# Designing a nanobody against the protease Prp

The target was the ribosomal processing cysteine protease Prp from *Anaerosporobacter*.

Target sequence: MTRITPIKEKNKLVGFKLDGHASFRNCGYDIVCAAISCLSINMINSLQEIAHKEVDVYQGNGFVEYRLHDKPSIQSNILLESARLGYMSIAEEYPNNIEYKRK

Starting nanobody, numbered sequentially along the chain: QVQLVESGGGLVQAGGSLRLSCAASGIPVSDFEMAWYRQDPGKQRALVARIVNEYLKIYDDSVKGRFTISRDNAKNTVHLQMNSLKPEDTAVYYCNALDEHRGLDYWGQGTQVTVSS

A model of the two together, with the target as the first chain:
Amino acid sequence: MTRITPIKEKNKLVGFKLDGHASFRNCGYDIVCAAISCLSINMINSLQEIAHKEVDVYQGNGFVEYRLHDKPSIQSNILLESARLGYMSIAEEYPNNIEYKRK
Amino acid sequence: QVQLVESGGGLVQAGGSLRLSCAASGIPVSDFEMAWYRQDPGKQRALVARIVNEYLKIYDDSVKGRFTISRDNAKNTVHLQMNSLKPEDTAVYYCNALDEHRGLDYWGQGTQVTVSS
């Protein structure tokens, strides 16, 4: 099971932590893992290329976290809220695989 | 000829700071994924920080909030700012330049960082 936790600073989304998800690669035939990885990679790329925000990634044992380096912007907030909806939708469809932690 | 030369290592007390520098020649650092690795005695090199491009940096979680990788394209250098140093940060630190598309992987000679309690 992967647990997805939003990261907030001053009550604004700045990133997500994916616990039980060692990297965005090597999902094999796990379509749920692939869906979460795809959404996450697209969000990291969108934050960089659309919102022009720097992103930091932290890799630990059995988890990965991505977050904005600096303060959020209007564009990054829209993108990160879109990611939140996507993670929540996947978690609703696959409750045995994904848990979205609201806070 | 490609050369990566690390500097800025040394002995420092716990809680202190060091700034490692990597001077590159023969390649522009802007075209490479630049990284810092560490090697403990008897162990393989482990990633500490990587700058993938100007917008994406990857860190080992153990250095979160303490270390910052950066590069200066005009000076052709890469840096690792190391703050709040701990004895477990003691290792040899290596600069690495990677271009996977061309199969290019370059390493420096390393610089020793020693953190005393």

All structures and binding outcomes below were predicted from models of the complex, not measured.

## 1. Tyr55Trp

Carrying Tyr55Trp in CDR2, the binder was predicted to interact with the target far more weakly than the parent sequence. Tyr55 had rested against target Gln48, His52 and Glu54, its backbone hydrogen-bonded to that of target Val55. The variant had no reliable binding pose, perhaps because the broad indole ring fitted poorly among those residues.

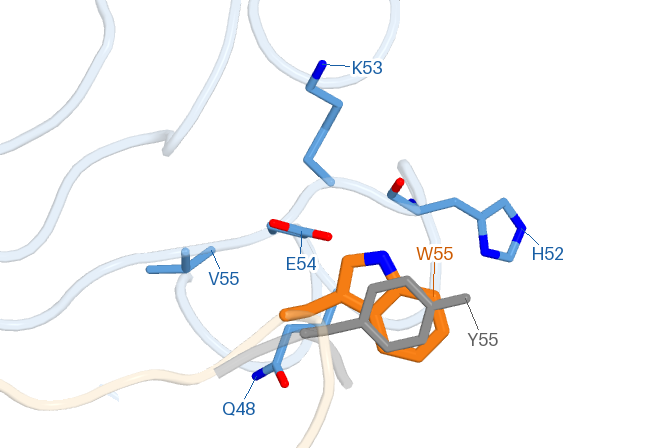
Tyr55Trp overlaid on the parent pose, with the old side chain gray, the new one orange and target Gln48, His52, Lys53, Glu54 and Val55 blue. The close-ups each come from a single predicted structure, whose polar contacts are dashed; the text counts only contacts that most of the models share.

## 2. Leu56Phe

Upon the CDR2 swap Leu56Phe, the complex was predicted to form far less readily. Leu56 had nestled against target Ile44, Gln48 and Val55, a largely nonpolar patch between helix and strand. The variant could not be placed with confidence, suggesting too little room for a rigid ring.

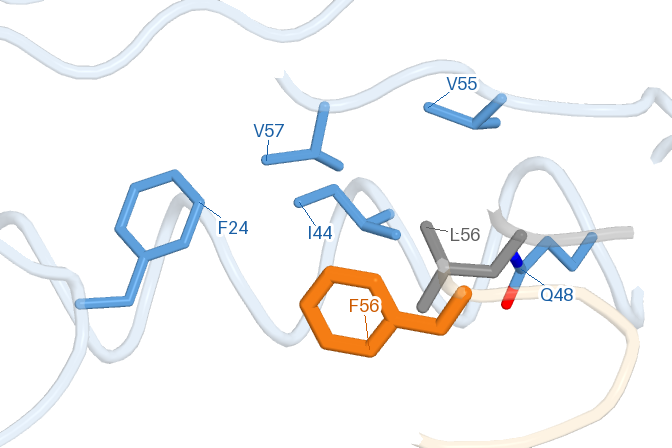
Leu56Phe beside target Phe24, Ile44, Gln48, Val55 and Val57.

## 3. Tyr55Val

Once the binder acquired Tyr55Val, the complex was expected to be far less stable, and no dependable pose emerged. Valine generally suits extended backbones, but it was probably too short to replace tyrosine's contacts with target Gln48, His52 and Glu54.

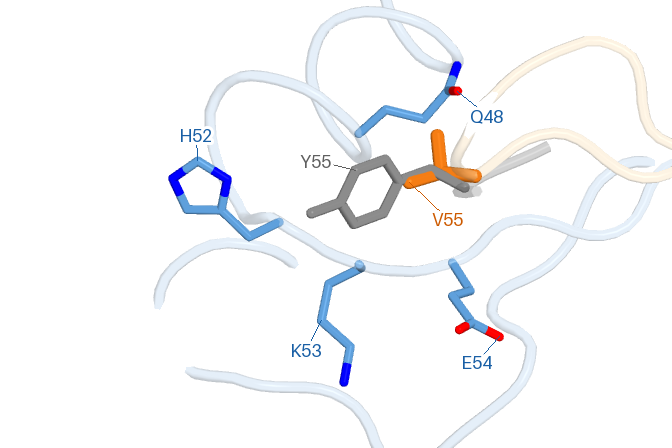
Tyr55Val overlaid on the parent pose near target Gln48, His52 and Glu54.

## 4. Asn53Phe

With Asn53Phe in CDR2, the binder's predicted interaction was far weaker than that of the parent sequence. Asn53 had only grazed target Gln48, yet the swap left the binding mode unresolved. A compact polar residue may have mattered for the approach to Gln48 or for the loop's shape.

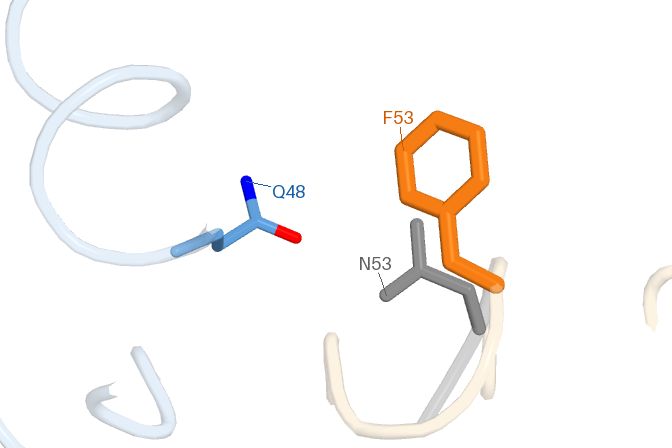
Asn53Phe overlaid on the parent pose near target Gln48.

## 5. Tyr59Ser

After the CDR2 swap Tyr59Ser, the complex was predicted to form much less readily. Binder Tyr59 had lain against target Tyr58 and made backbone hydrogen bonds with target Val57 and Gln59. Serine could in principle keep those bonds, so the absence of a reliable pose suggested that the ring was important.

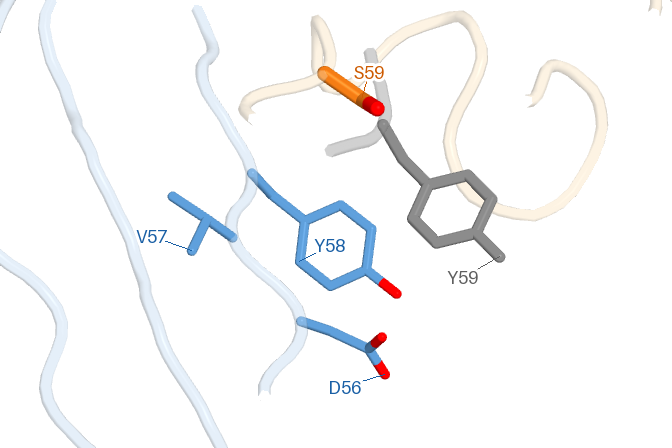
Tyr59Ser beside target Asp56, Val57 and Tyr58.

## 6. Glu54Ala

With the binder acquiring Glu54Ala in CDR2, the complex was expected to be more stable. Both the old glutamate and the new alanine made only marginal contact with the target's own Glu54, so packing did not explain the gain. Removing a negative charge near an acidic target residue plausibly eased repulsion. This variant became the parent sequence.

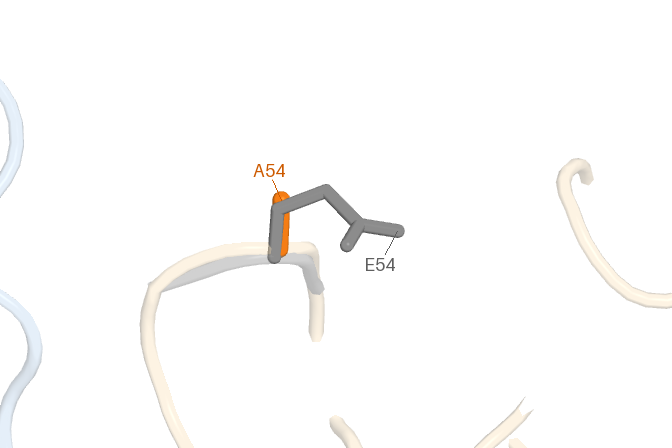
Glu54Ala, with no target residue near enough to be drawn.

## 7. Ile58Tyr

Carrying Ile58Tyr in CDR2, the binder was predicted to bind far more weakly than the new parent sequence. Ile58 had sat against Val57 and Gln59 on the target strand. The variant lacked a trustworthy pose, possibly because a long aromatic group could not reproduce isoleucine's compact fit.

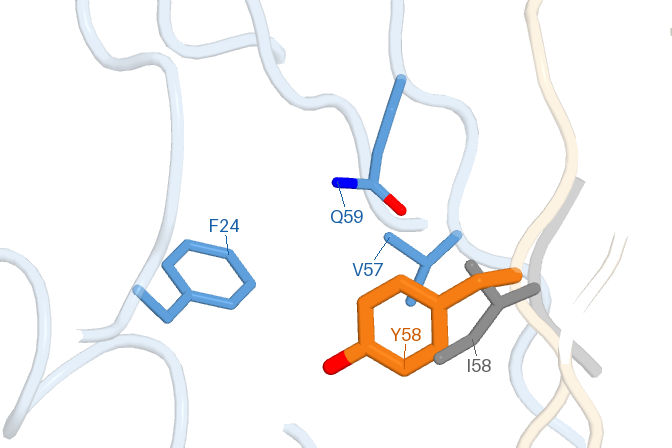
Ile58Tyr beside target Phe24, Val57 and Gln59.

## 8. Tyr59Asp

Upon the swap Tyr59Asp, the complex was predicted to form far less readily, and its geometry was uncertain. Like serine, aspartate removed the ring that had met target Tyr58. It may also have introduced repulsion from nearby target Asp56.

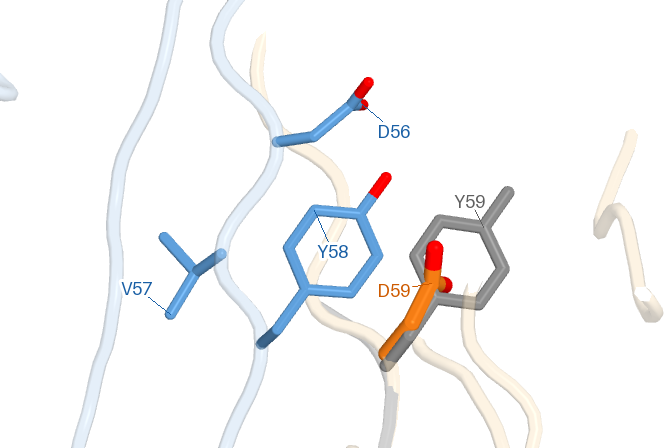
Tyr59Asp overlaid on the parent pose near target Asp56, Val57 and Tyr58.

## 9. Asn53Glu

Once the binder acquired Asn53Glu, the complex was expected to be much less stable. In the current parent sequence, Asn53 was hydrogen-bonded to target Gln48, whereas the variant could not be reliably positioned. Glutamate is longer, charged and unable to donate a side-chain hydrogen bond, any of which could have upset that arrangement.

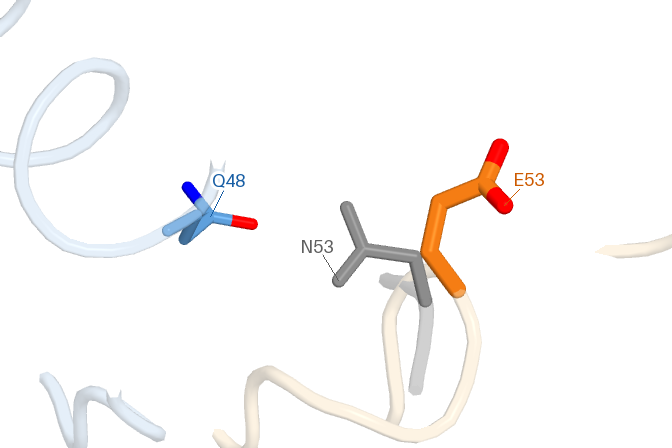
Asn53Glu overlaid on the parent pose near target Gln48.

## 10. Ile58Gly

Bearing Ile58Gly, the binder had a far weaker predicted interaction and no well-defined pose. Glycine removed the side chain that had touched target Val57 and Gln59, and its flexibility may also have loosened the neighboring backbone pairing.

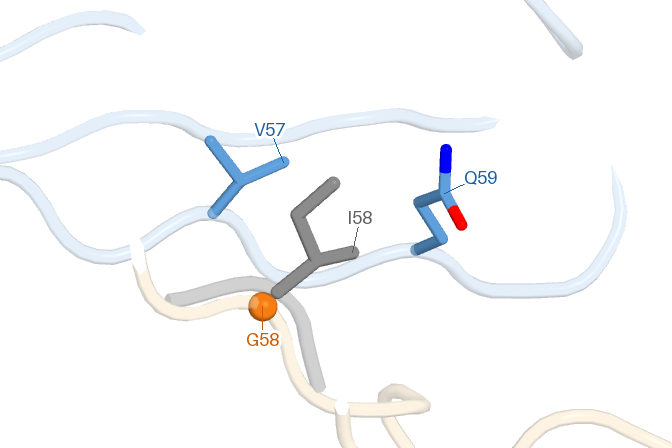
Ile58Gly overlaid on the parent pose near target Val57 and Gln59.

## 11. Asn53Gly

Following Asn53Gly, the complex was predicted to form far less readily. The amide that had bonded to target Gln48 was gone, and no convincing pose remained. Since larger and smaller replacements had both fared badly, asparagine's particular shape and polarity seemed to matter.

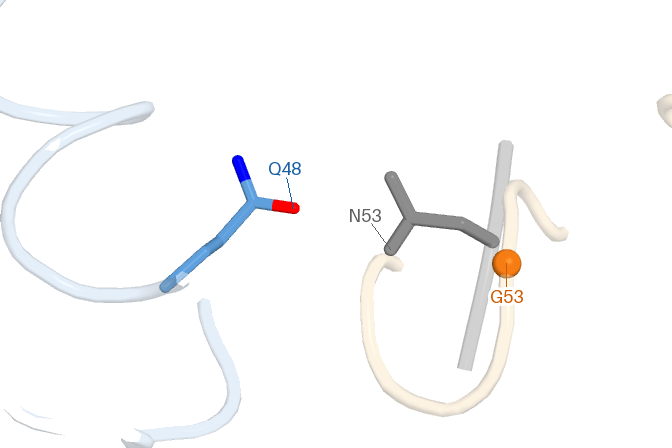
Asn53Gly overlaid on the parent pose near target Gln48.

## 12. Tyr59Phe

When the binder acquired Tyr59Phe, the complex was expected to be more stable. Phenylalanine kept the backbone bonds to target Val57 and Gln59 and the contact with target Tyr58, and added packing against target Asp56. The ring thus appeared to be the useful part of tyrosine, and losing the hydroxyl may have let it settle closer. The swap joined Glu54Ala in the parent sequence.

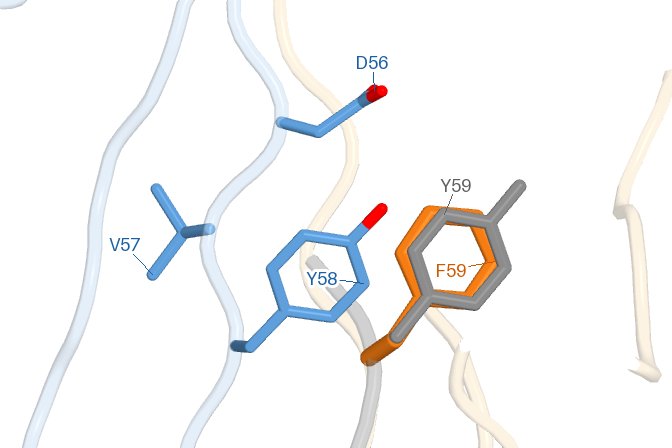
Tyr59Phe beside target Asp56, Val57 and Tyr58.

## 13. Tyr55Phe

Carrying Tyr55Phe, the binder was predicted to interact more weakly than the parent sequence. By this stage Tyr55 lay against target Gln48 and Glu54. Phenylalanine retained the Gln48 contact and the backbone bond to target Val55 but lost contact with Glu54. Unlike position 59, this site apparently benefited from a polar tip.

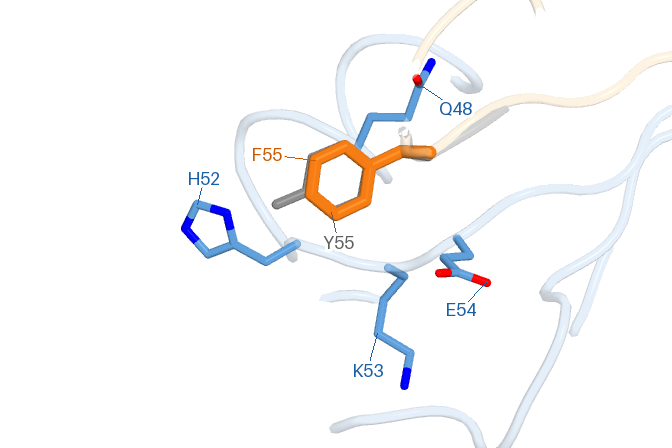
Tyr55Phe beside target Gln48, His52, Lys53 and Glu54.

## 14. Tyr55Arg

Upon the swap Tyr55Arg, the complex was predicted to form more readily. Arginine preserved the contacts with target Gln48 and Glu54 and the backbone bond to target Val55, while also reaching target His52. Binder Leu56 additionally regained its contact with target Gln48.

A long, flexible side chain with a polar end probably suited this surface. Its positive charge may have complemented target Glu54, although no salt bridge appeared. The swap was carried into the parent sequence.

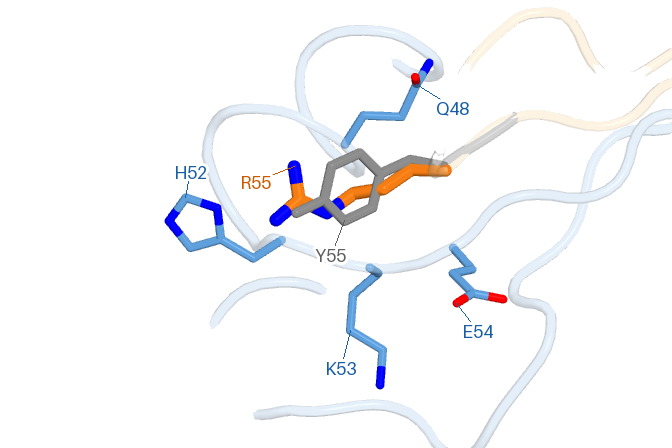
Tyr55Arg beside target Gln48, His52, Lys53 and Glu54.

## 15. Lys57Arg

With the binder acquiring Lys57Arg in CDR2, the complex was expected to be about as stable as before. Arginine kept lysine's backbone bonds to target Val55 and Val57, leaned against target Glu54, and formed salt bridges with target Glu54 and Asp56. The cost of desolvating and ordering these charged groups may have offset the new contacts. The parent sequence retained Lys57.

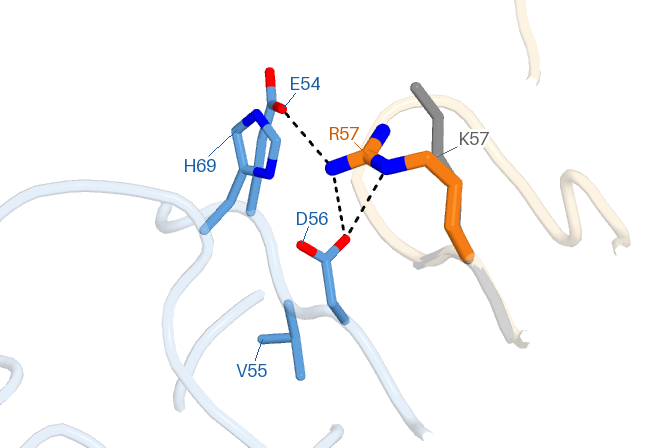
Lys57Arg beside target Glu54, Val55, Asp56 and His69.

## 16. Ile58Arg

Carrying Ile58Arg, the binder had a far weaker predicted interaction than the parent sequence. Arginine still touched target Val57 but lost isoleucine's contact with target Gln59. A flexible, charged chain was apparently a poor substitute for a compact hydrophobic one.

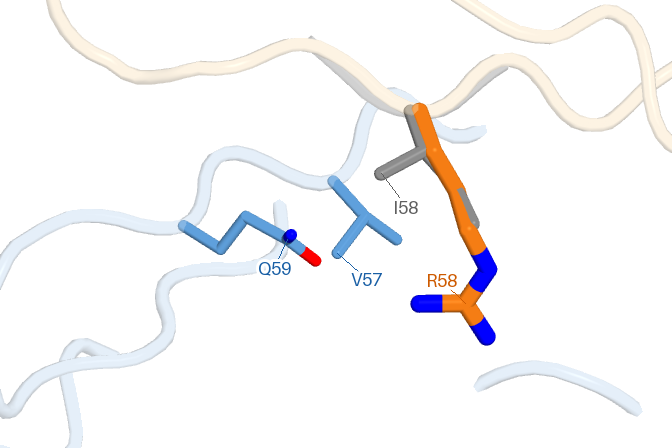
Ile58Arg beside target Val57 and Gln59.

## 17. Ile58Leu

After Ile58Leu, the complex was predicted to form far less readily. Leucine met target Val57 and Gln59 just as isoleucine had, so the contacts did not explain the loss. One inference consistent with all four replacements was that isoleucine's branching at the β-carbon supported the extended backbone.

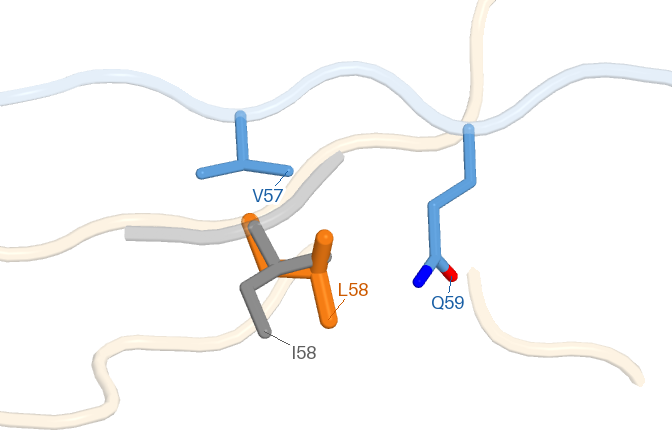
Ile58Leu beside target Val57 and Gln59.

## 18. Arg55Asn

Once the binder acquired Arg55Asn, the complex was expected to be far less stable, and no reliable pose was found. Arg55 had spanned target Gln48, His52 and Glu54. Asparagine was polar but, like valine, probably lacked the necessary reach.

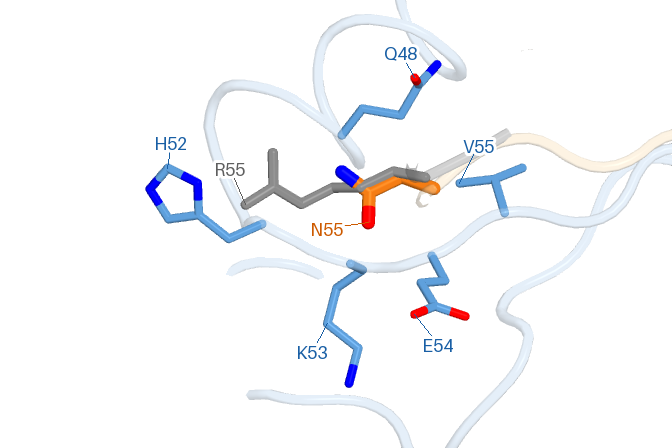
Arg55Asn overlaid on the parent pose near target Gln48, His52, Glu54 and Val55.

## The final design and the target's preferences

The best design combined Glu54Ala, Tyr55Arg and Tyr59Phe. It was predicted to bind far better than the starting nanobody, although its interface was modeled with only moderate confidence.

Final sequence: QVQLVESGGGLVQAGGSLRLSCAASGIPVSDFEMAWYRQDPGKQRALVARIVNARLKIFDDSVKGRFTISRDNAKNTVHLQMNSLKPEDTAVYYCNALDEHRGLDYWGQGTQVTVSS

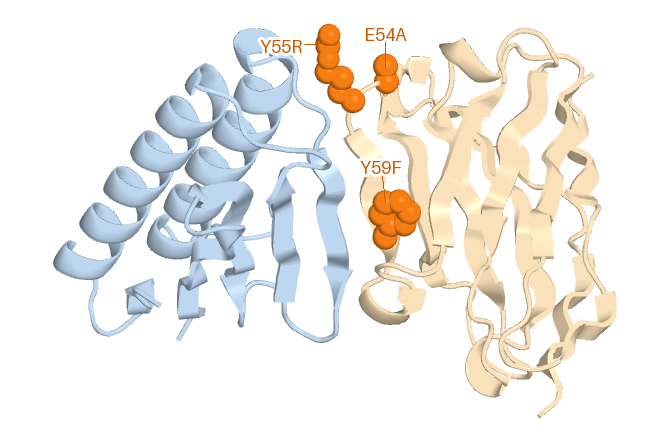
The final complex, with the target pale blue, the binder pale orange and the side chains changed by Glu54Ala, Tyr55Arg and Tyr59Phe as orange spheres.

The predictions favored a binder that paired its backbone, through positions 55, 57, 59 and 61, with the target strand at Val55, Val57 and Gln59. In the binder framework, Asp61 contacted target Phe63, while Lys64 touched target Tyr58 and formed a salt bridge with target Glu65. Each also lay near a like charge (target Glu65 and Arg67, respectively), but neither was varied.

Within CDR2, the predictions favored asparagine at 53 to bond with target Gln48, a small neutral residue over glutamate at 54, and a long side chain with a polar tip, preferably arginine, at 55. Nonpolar packing was best served by leucine at 56, isoleucine at 58 and phenylalanine at 59, while 57 accepted lysine or arginine. They disfavored replacing Asn53 or Ile58, putting a ring at 56, removing the ring at 59, and placing a short or very broad side chain at 55.